Shaping an antibody against a bacterial MIP18 family-like protein

The target, a bacterial MIP18 family-like domain-containing protein, has this sequence: MTLKERIEDALRGVIDPGTKLDIMRMKLVRDILIDQDGGVNLTFRPASPVCPMAFKLCYDIKTAVQQVEGVKGVEVKVAGYDRADELMEVLKQAGNQ

The starting antibody Fv has these heavy and light variable domains: VH: QVQLVQSGAEVKKPGSSVKVSCKASGGSSSVQLWSWVRQAPGQGLEWMGWIIAKFGIENYAQKFQGRVIITADESSNTAYMELNSLKSEDTAVYYCAKAAYEEGPDGKEKTLVPAAIWGQGTMVTVSS VL: DIVLTQTPLSLPVSLGDQASISCRSSQSLLNSDGNNNLHWYLQKPGQSPKLLIYKASNRFSGVPDRFSGSGSGTDFTLKISRVEAEDLGVYFCSQYNLLRPTTFGAGTKLELK

Folding the sequences together gives this model.
Amino acid sequence: MTLKERIEDALRGVIDPGTKLDIMRMKLVRDILIDQDGGVNLTFRPASPVCPMAFKLCYDIKTAVQQVEGVKGVEVKVAGYDRADELMEVLKQAGNQ
Amino acid sequence: QVQLVQSGAEVKKPGSSVKVSCKASGGSSSVQLWSWVRQAPGQGLEWMGWIIAKFGIENYAQKFQGRVIITADESSNTAYMELNSLKSEDTAVYYCAKAAYEEGPDGKEKTLVPAAIWGQGTMVTVSS
Amino acid sequence: DIVLTQTPLSLPVSLGDQASISCRSSQSLLNSDGNNNLHWYLQKPGQSPKLLIYKASNRFSGVPDRFSGSGSGTDFTLKISRVEAEDLGVYFCSQYNLLRPTTFGAGTKLELK
Repeated sequence: MTLKERIEDALRGVIDPGTKLDIMRMKLVRDILIDQDGGVNLTFRPASPVCPMAFKLCYDIKTAVQQVEGVKGVEVKVAGYDRADELMEVLKQAGNQ
Repeated sequence: QVQLVQSGAEVKKPGSSVKVSCKASGGSSSVQLWSWVRQAPGQGLEWMGWIIAKFGIENYAQKFQGRVIITADESSNTAYMELNSLKSEDTAVYYCAKAAYEEGPDGKEKTLVPAAIWGQGTMVTVSS
Repeated sequence: DIVLTQTPLSLPVSLGDQASISCRSSQSLLNSDGNNNLHWYLQKPGQSPKLLIYKASNRFSGVPDRFSGSGSGTDFTLKISRVEAEDLGVYFCSQYNLLRPTTFGAGTKLELK
């Protein structure tokens, strides 16, 4: 499997507790880009601009992708969420090392 | 400016539990990231866990997994640490610490600094 | 877990001396945003730790400019340009990342000769 396919597989393991569906099926993750050094960029768009689970899902996304072999770092951009700036500030404390 | 005030010292028997509180005064309205760290007499610092209760995320050191429960109440600006099944080696000073925002050099951008402000510590003594 | 190794463990000084304390990490602390997740604390006798330097080189509010931090990746240094009596105590380095356990160095005791 390619690195991108392994990342997508890891993301299918992230379940929205409200819907019981994986977040890839719900199309909450878009624009997955992998650079030459194993850096991953992706966009998280929750189903609602006021989604109560947005922080937990985003944290779980970063955790799941970071654990994939070959991933050197994960940058998550948040779109379509009222508290996107606050969420992205918390994600900075979950650093890529 | 922000102060963290912890509950008072406790003496406990082995096998019992302790719950330490930590209240912030003059706090920010931003992200409430609370950490708990302990220090046994004459020893270094040992991280126990953190919580961001508003966001439903938390993490515990493996050593304490299953024995420690960290909670927070944002309406009262108070965090709690409960340690169960106490042993004599749990004798330590228990600290809470809270993240703080720092302004960037030009005052435009704020940075979240974890474990920036610490409480005074709570001595917990476990003896038979 | 990331191991932080401080040297020296004890640093005897005279007031007015320059002091330098090293922290070495078992893994790189350089985040993809260019910041290093390495922090420095001072614990004076009978007191709680107080933050001095965050993210390797940034002084926390209220910290005198005689304190400076430097380094990147695995090797970090805290310097005190002129030691004052209020600077005596134990200095800890720490690494903090929400995705992994927080760890501390064993400490460096800054004490009078």

The site is largely helical, running from Phe55 and Tyr59 across Glu86, Val90 and Ala94 to the tail residues Asn96 and Gln97. Target residues carry no prefix, while antibody residues carry H: or L: and are numbered sequentially along each chain. Every structure and outcome here is computed, and none is measured. Each round is compared with the baseline, the best design so far.

We begin with H:I52R, L:S32G and L:L99F together, and predicted binding is weaker. In the starting design, H:Ile52 rests on Val90, L:Ser32 hydrogen-bonds to Asn96, and L:Leu99 lies against Tyr59 and Ala94. The variant cannot be placed reliably, so we have no new contacts to read. A charge beside a valine or the loss of the serine hydroxyl could be costly, but we cannot single out one substitution.

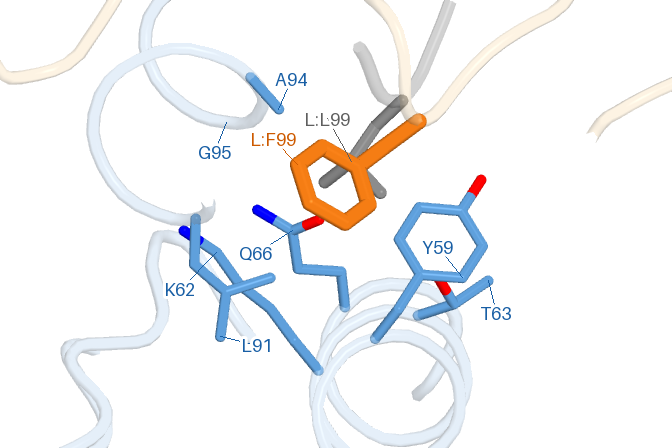
L:L99F is shown near Tyr59, Leu91 and Ala94, with the old side chain gray, the new one orange and target residues blue. Here and below, any dashes link polar atoms that lie close in one sampled model; the description keeps to bonds found in a majority of the models.

Round two tries L:Y96M alone, and predicted binding is essentially unchanged. Neither tyrosine nor methionine holds a steady contact with the target, which probably explains the indifference. Elsewhere, L:Asn97 gains packing on Gln97 and H:Val31 loses it on Glu86. We keep the starting design.

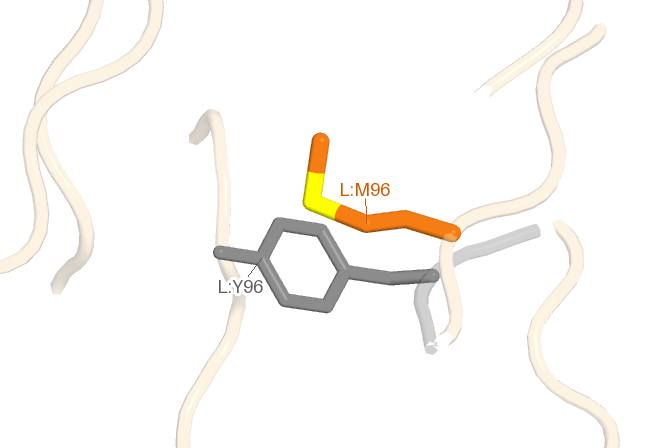
L:Y96M is shown, with no target residue close enough to draw.

Next come L:N31S, L:S32D and L:L99I, and the variant scores below the baseline. L:Asn31 and L:Ser32 normally share the hydrogen bonding to Asn96. Shortening one and charging the other may disturb that arrangement, while isoleucine changes the shape presented to Tyr59. With no dependable pose, these remain guesses.

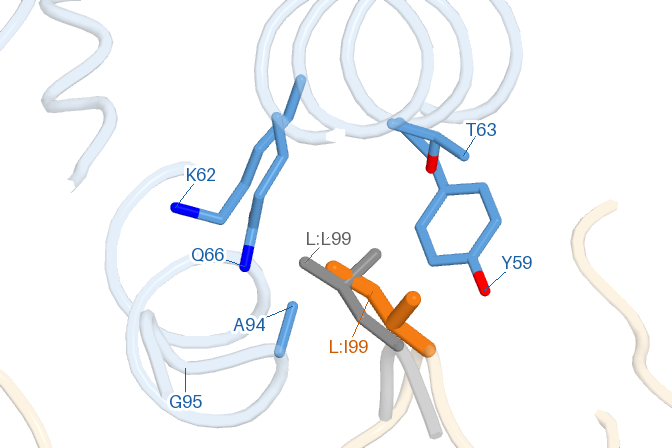
L:L99I is shown with Tyr59, Lys62, Thr63 and Ala94.

For L:L30I, L:N31K and L:N97D, the predicted effect is negative. L:Leu30 only grazes the tail, but both asparagines pack on Gly95, and they hydrogen-bond to the backbone at Asn96 and Gly95, respectively. The new complex is too uncertain to inspect. Aspartate lacks the amide's donor group, so it may be a poor partner for that backbone.

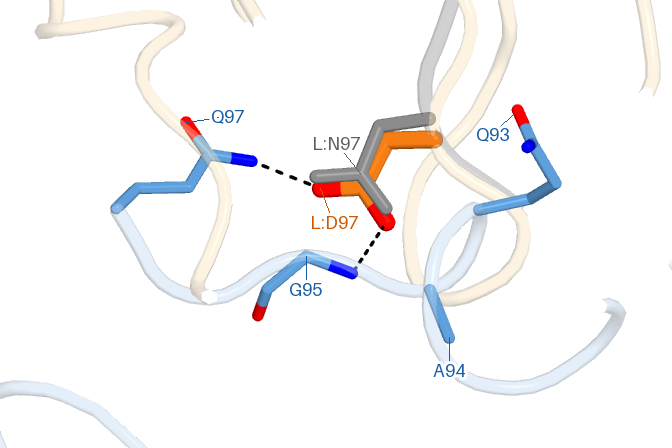
L:N97D is shown beside Gln93, Ala94, Gly95 and Gln97.

Round five combines H:I57T, H:N59G and L:N37S, and is predicted to weaken binding. H:Ile57 packs against Lys56 and Tyr59, L:Asn37 hydrogen-bonds to Gln97, and H:Asn59 has no steady partner. All three side chains shrink, so lost reach is a plausible cause, though no clear pose emerges to confirm it.

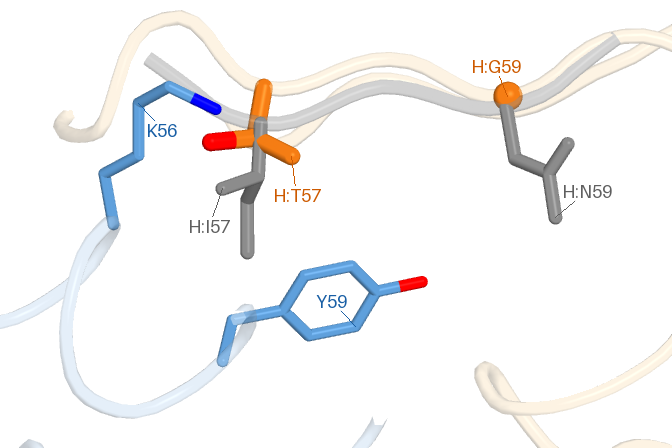
H:I57T and H:N59G are laid onto the earlier design's pose, near Lys56 and Tyr59.

With H:L112F, L:N37S and L:L99I, predicted binding is reduced. H:Leu112 packs on Glu89 and Gln93 in the baseline and bonds to them through its backbone, a fit that a rigid ring might upset. The variant's placement is unresolved. L:N37S and L:L99I have each now appeared in two weaker designs, but always in company, so we still have the starting design and no proven culprit.

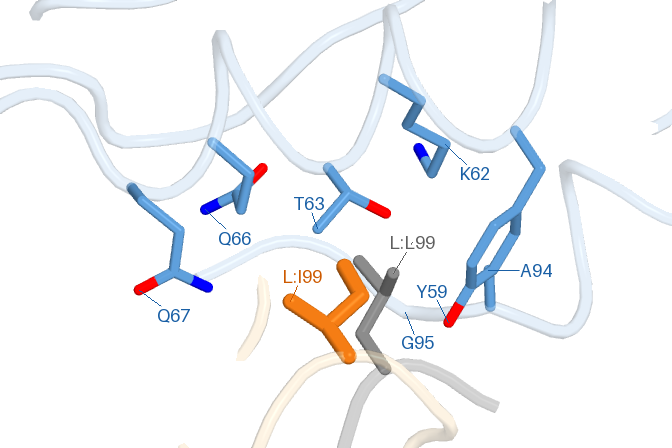
L:L99I is shown facing Tyr59, Thr63, Gln66 and Ala94.

Now we take H:F55Y by itself, and predicted binding is stronger. The phenylalanine packs on the target's Phe55, Glu86 and Val90. Tyrosine keeps the contact with Phe55, leans on Arg83 and forms a hydrogen bond to Glu86. The only chemical difference is a hydroxyl, so the likely lesson is that a ring lying between a hydrophobic patch and a carboxylate benefits from a polar tip. This becomes the baseline.

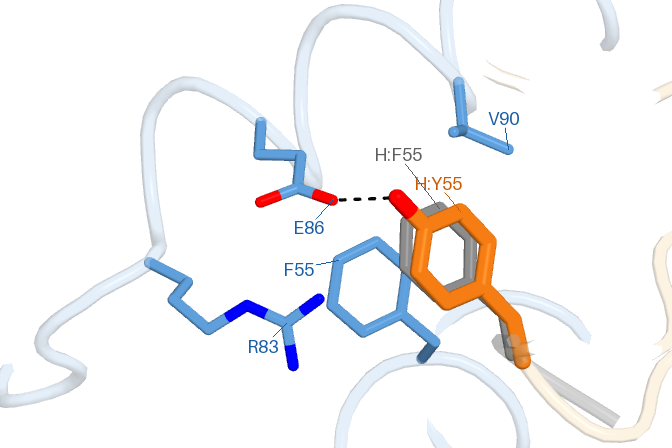
H:F55Y is shown among the target's Phe55, Arg83, Glu86 and Val90.

Round eight brings L:S28N and L:R100V, with a neutral predicted effect. Both original residues merely brush Gln97. The asparagine does likewise, and the valine makes no lasting contact. These positions seem too peripheral for the swaps to matter, and neither is kept.

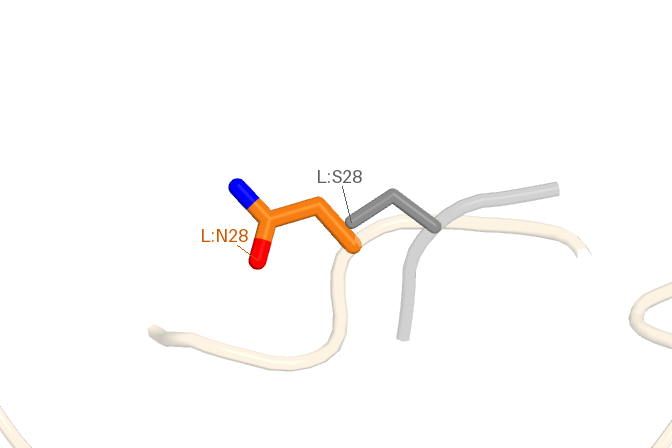
L:S28N is shown, with no target residue within drawing range.

The combination of L:S28K, L:L30T and L:L98I scores below the baseline. The first two positions sit at the fringe, whereas L:Leu98 packs on Gln93 and Ala94 and uses its backbone to bond with Tyr59 and Gln93. Isoleucine branches right beside the backbone and might strain those bonds. That is an inference from the old contacts, since the variant finds no convincing position.

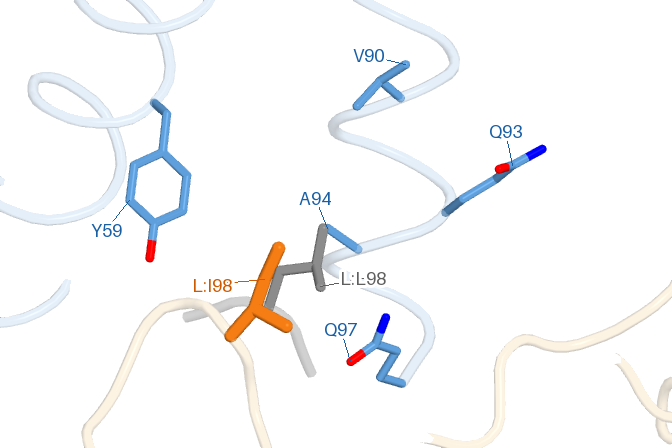
L:L98I is shown near Tyr59, Gln93, Ala94 and Gln97.

In round ten we have H:I57L, L:Y96M and L:L99F, and predicted binding is improved. H:Leu57 packs on Lys56 and Tyr59 as isoleucine did, and position L:96 trades a faint touch on Gln93 for one on Gln97. L:Leu99 by now lies against Tyr59, Lys62, Thr63, Gln66 and Ala94. Phenylalanine keeps those neighbors and also reaches Leu91 and Gly95, suggesting that a larger ring fills this hollow between helices more fully.

The pose shifts as well. H:Asn59 gains a hydrogen bond to Tyr59, L:Asn37 packs on Gln97 and bonds to its backbone, and H:Lys54 leaves the like charge of Arg83. In exchange, L:Asn31 loses its packing on Gly95 and L:Ser32 a bond to Glu75. We carry all three substitutions forward and credit them jointly. Notice that L:L99F was also in round one, so a weaker combination does not condemn each of its members.

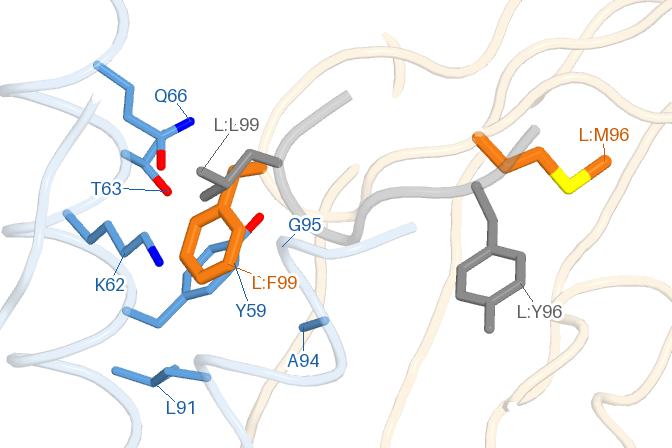
L:L99F and L:Y96M are shown with Tyr59, Thr63, Leu91 and Ala94.

Adding H:V31I and H:P114T is predicted to strengthen binding. H:Val31 has no steady contact at this stage, and the longer isoleucine reaches Val90 and Gln93. H:Thr114 packs on Gln97 as proline did and adds a backbone hydrogen bond to it, perhaps because replacing proline frees a backbone NH. L:Asn37 gives up its bond to the Gln97 backbone. Either substitution could be behind the gain, and both join the baseline.

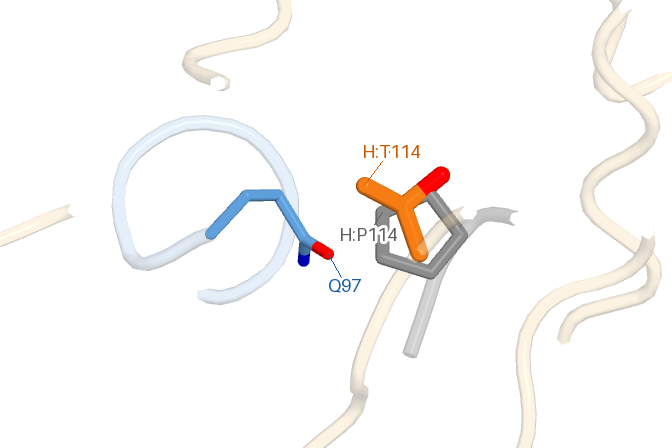
H:P114T is shown next to Gln97.

Then come H:Y55V, H:T111N and L:N97Y, for which predicted binding is much weaker. H:Tyr55 now packs on Phe55, Glu86 and Val90 while bonding to Glu86, and valine offers neither its reach nor its hydroxyl. L:Asn97 sits against Gly95, where a ring may not fit, and H:Thr111 hardly meets Gln93. No trustworthy complex is available to separate these effects.

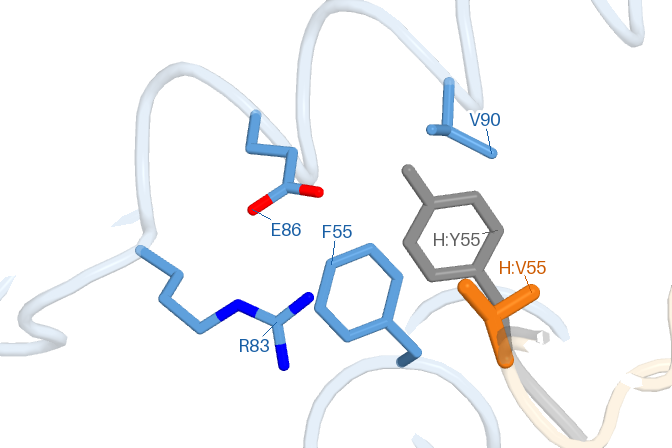
H:Y55V is laid onto the earlier design's pose, beside the target's Phe55, Arg83, Glu86 and Val90.

With H:L57N, H:T111H and L:F99P, the design scores far below the baseline. H:Thr111 is marginal, but H:Leu57 covers Phe55 and Tyr59, and L:Phe99 fills the hollow on Tyr59's side facing Leu91 and Ala94. A polar amide and a small, backbone-constraining proline would probably give up much of that packing. The pose itself is left in doubt.

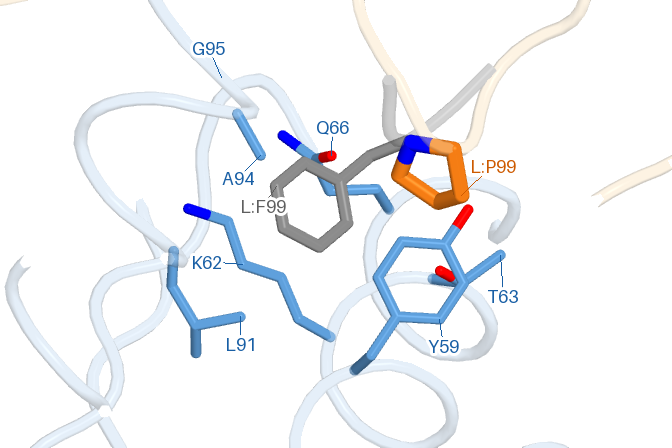
L:F99P is laid onto the earlier design's pose, with Tyr59, Thr63, Leu91 and Ala94.

For H:G56F, H:L112N and L:T102I, the predicted effect is positive. H:Phe56 only skims Lys56, like the glycine before it, and position L:102 has no steady contact in either form. H:Asn112 loses the leucine's backbone bond to Gln93 and lightly touches Gln93, Asn96 and Gln97. Elsewhere, H:Leu57 regains packing on Lys56, while L:Asn31 loses a bond to the Gly95 backbone. These contacts do not explain the gain. All three substitutions are carried forward.

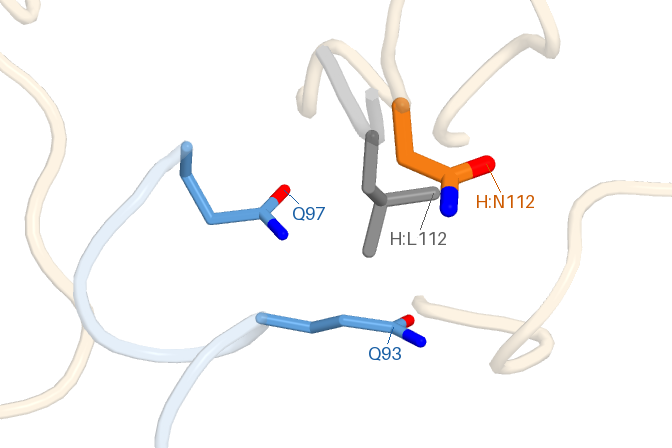
H:L112N is shown near Gln93 and Gln97.

Round fifteen tries H:Y55R, L:K55T and L:N97K, and predicted binding is sharply reduced. Arginine might pair with Glu86, but it removes the ring lying on Phe55 and Val90 and brings positive charge near Arg83. Threonine is probably too short to keep the bond from L:Lys55 to the Asn96 backbone, and L:Lys97 would put a charge by Gly95. Without a credible pose we cannot apportion the loss, and the baseline stays.

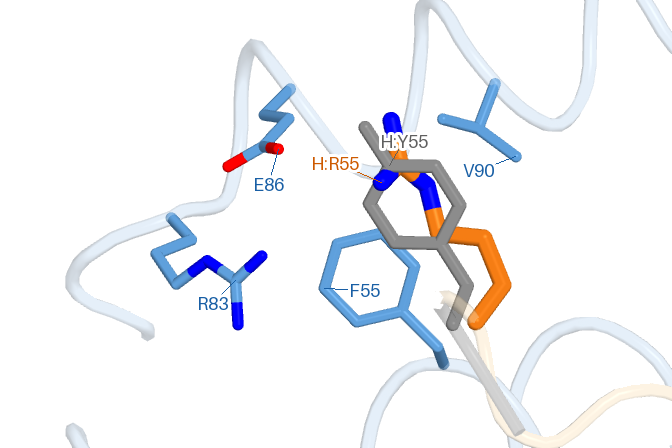
H:Y55R is laid onto the earlier design's pose, among the target's Phe55, Arg83, Glu86 and Val90.

The best design is therefore the one from round fourteen, with a confidently modelled interface and predicted binding far stronger than at the start. It carries H:V31I, H:F55Y, H:G56F, H:I57L, H:L112N, H:P114T, L:Y96M, L:L99F and L:T102I, and reads: VH: QVQLVQSGAEVKKPGSSVKVSCKASGGSSSIQLWSWVRQAPGQGLEWMGWIIAKYFLENYAQKFQGRVIITADESSNTAYMELNSLKSEDTAVYYCAKAAYEEGPDGKEKTNVTAAIWGQGTMVTVSS VL: DIVLTQTPLSLPVSLGDQASISCRSSQSLLNSDGNNNLHWYLQKPGQSPKLLIYKASNRFSGVPDRFSGSGSGTDFTLKISRVEAEDLGVYFCSQMNLFRPITFGAGTKLELK

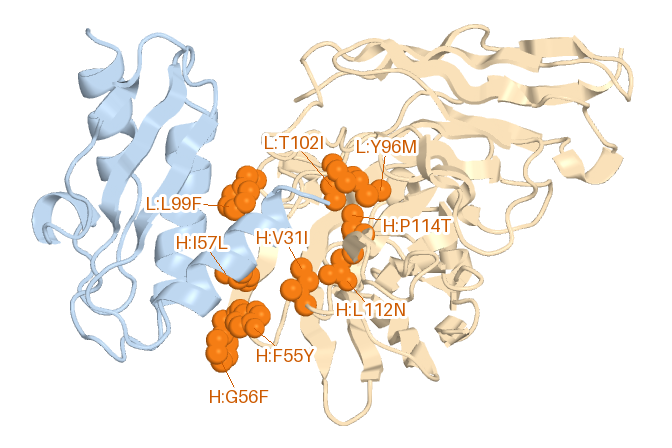
The final complex is shown with the target pale blue, the antibody pale orange and side chains that differ from the start as orange spheres.

So what does this target want? On the helices, the predictions favor aromatic and hydrophobic side chains. Tyrosine at H:55 covers Phe55 and Val90 and bonds to Glu86, and it is the only gain traced to a single substitution. H:Trp50, H:Leu57 and L:Phe99 surround Tyr59, with the phenylalanine extending toward Leu91, while H:Asn59 and the backbone of L:Leu98 hydrogen-bond to that tyrosine. H:Ile31 and H:Ser30 attend to Gln93.

Along the tail, from Gly95 to Gln97, the predictions favor polar partners. L:Asn31, L:Asp33, L:Asn37, L:His39, L:Lys55 and the backbone of H:Thr114 supply hydrogen bonds, and L:Asn97 fits against Gly95.

The things to avoid come from combined substitutions, so they are less certain. The predictions disfavor losing the ring at H:55, going small or polar at H:57, placing isoleucine or proline at L:99, replacing the asparagines at L:31 and L:37, and putting charge or bulk at L:97.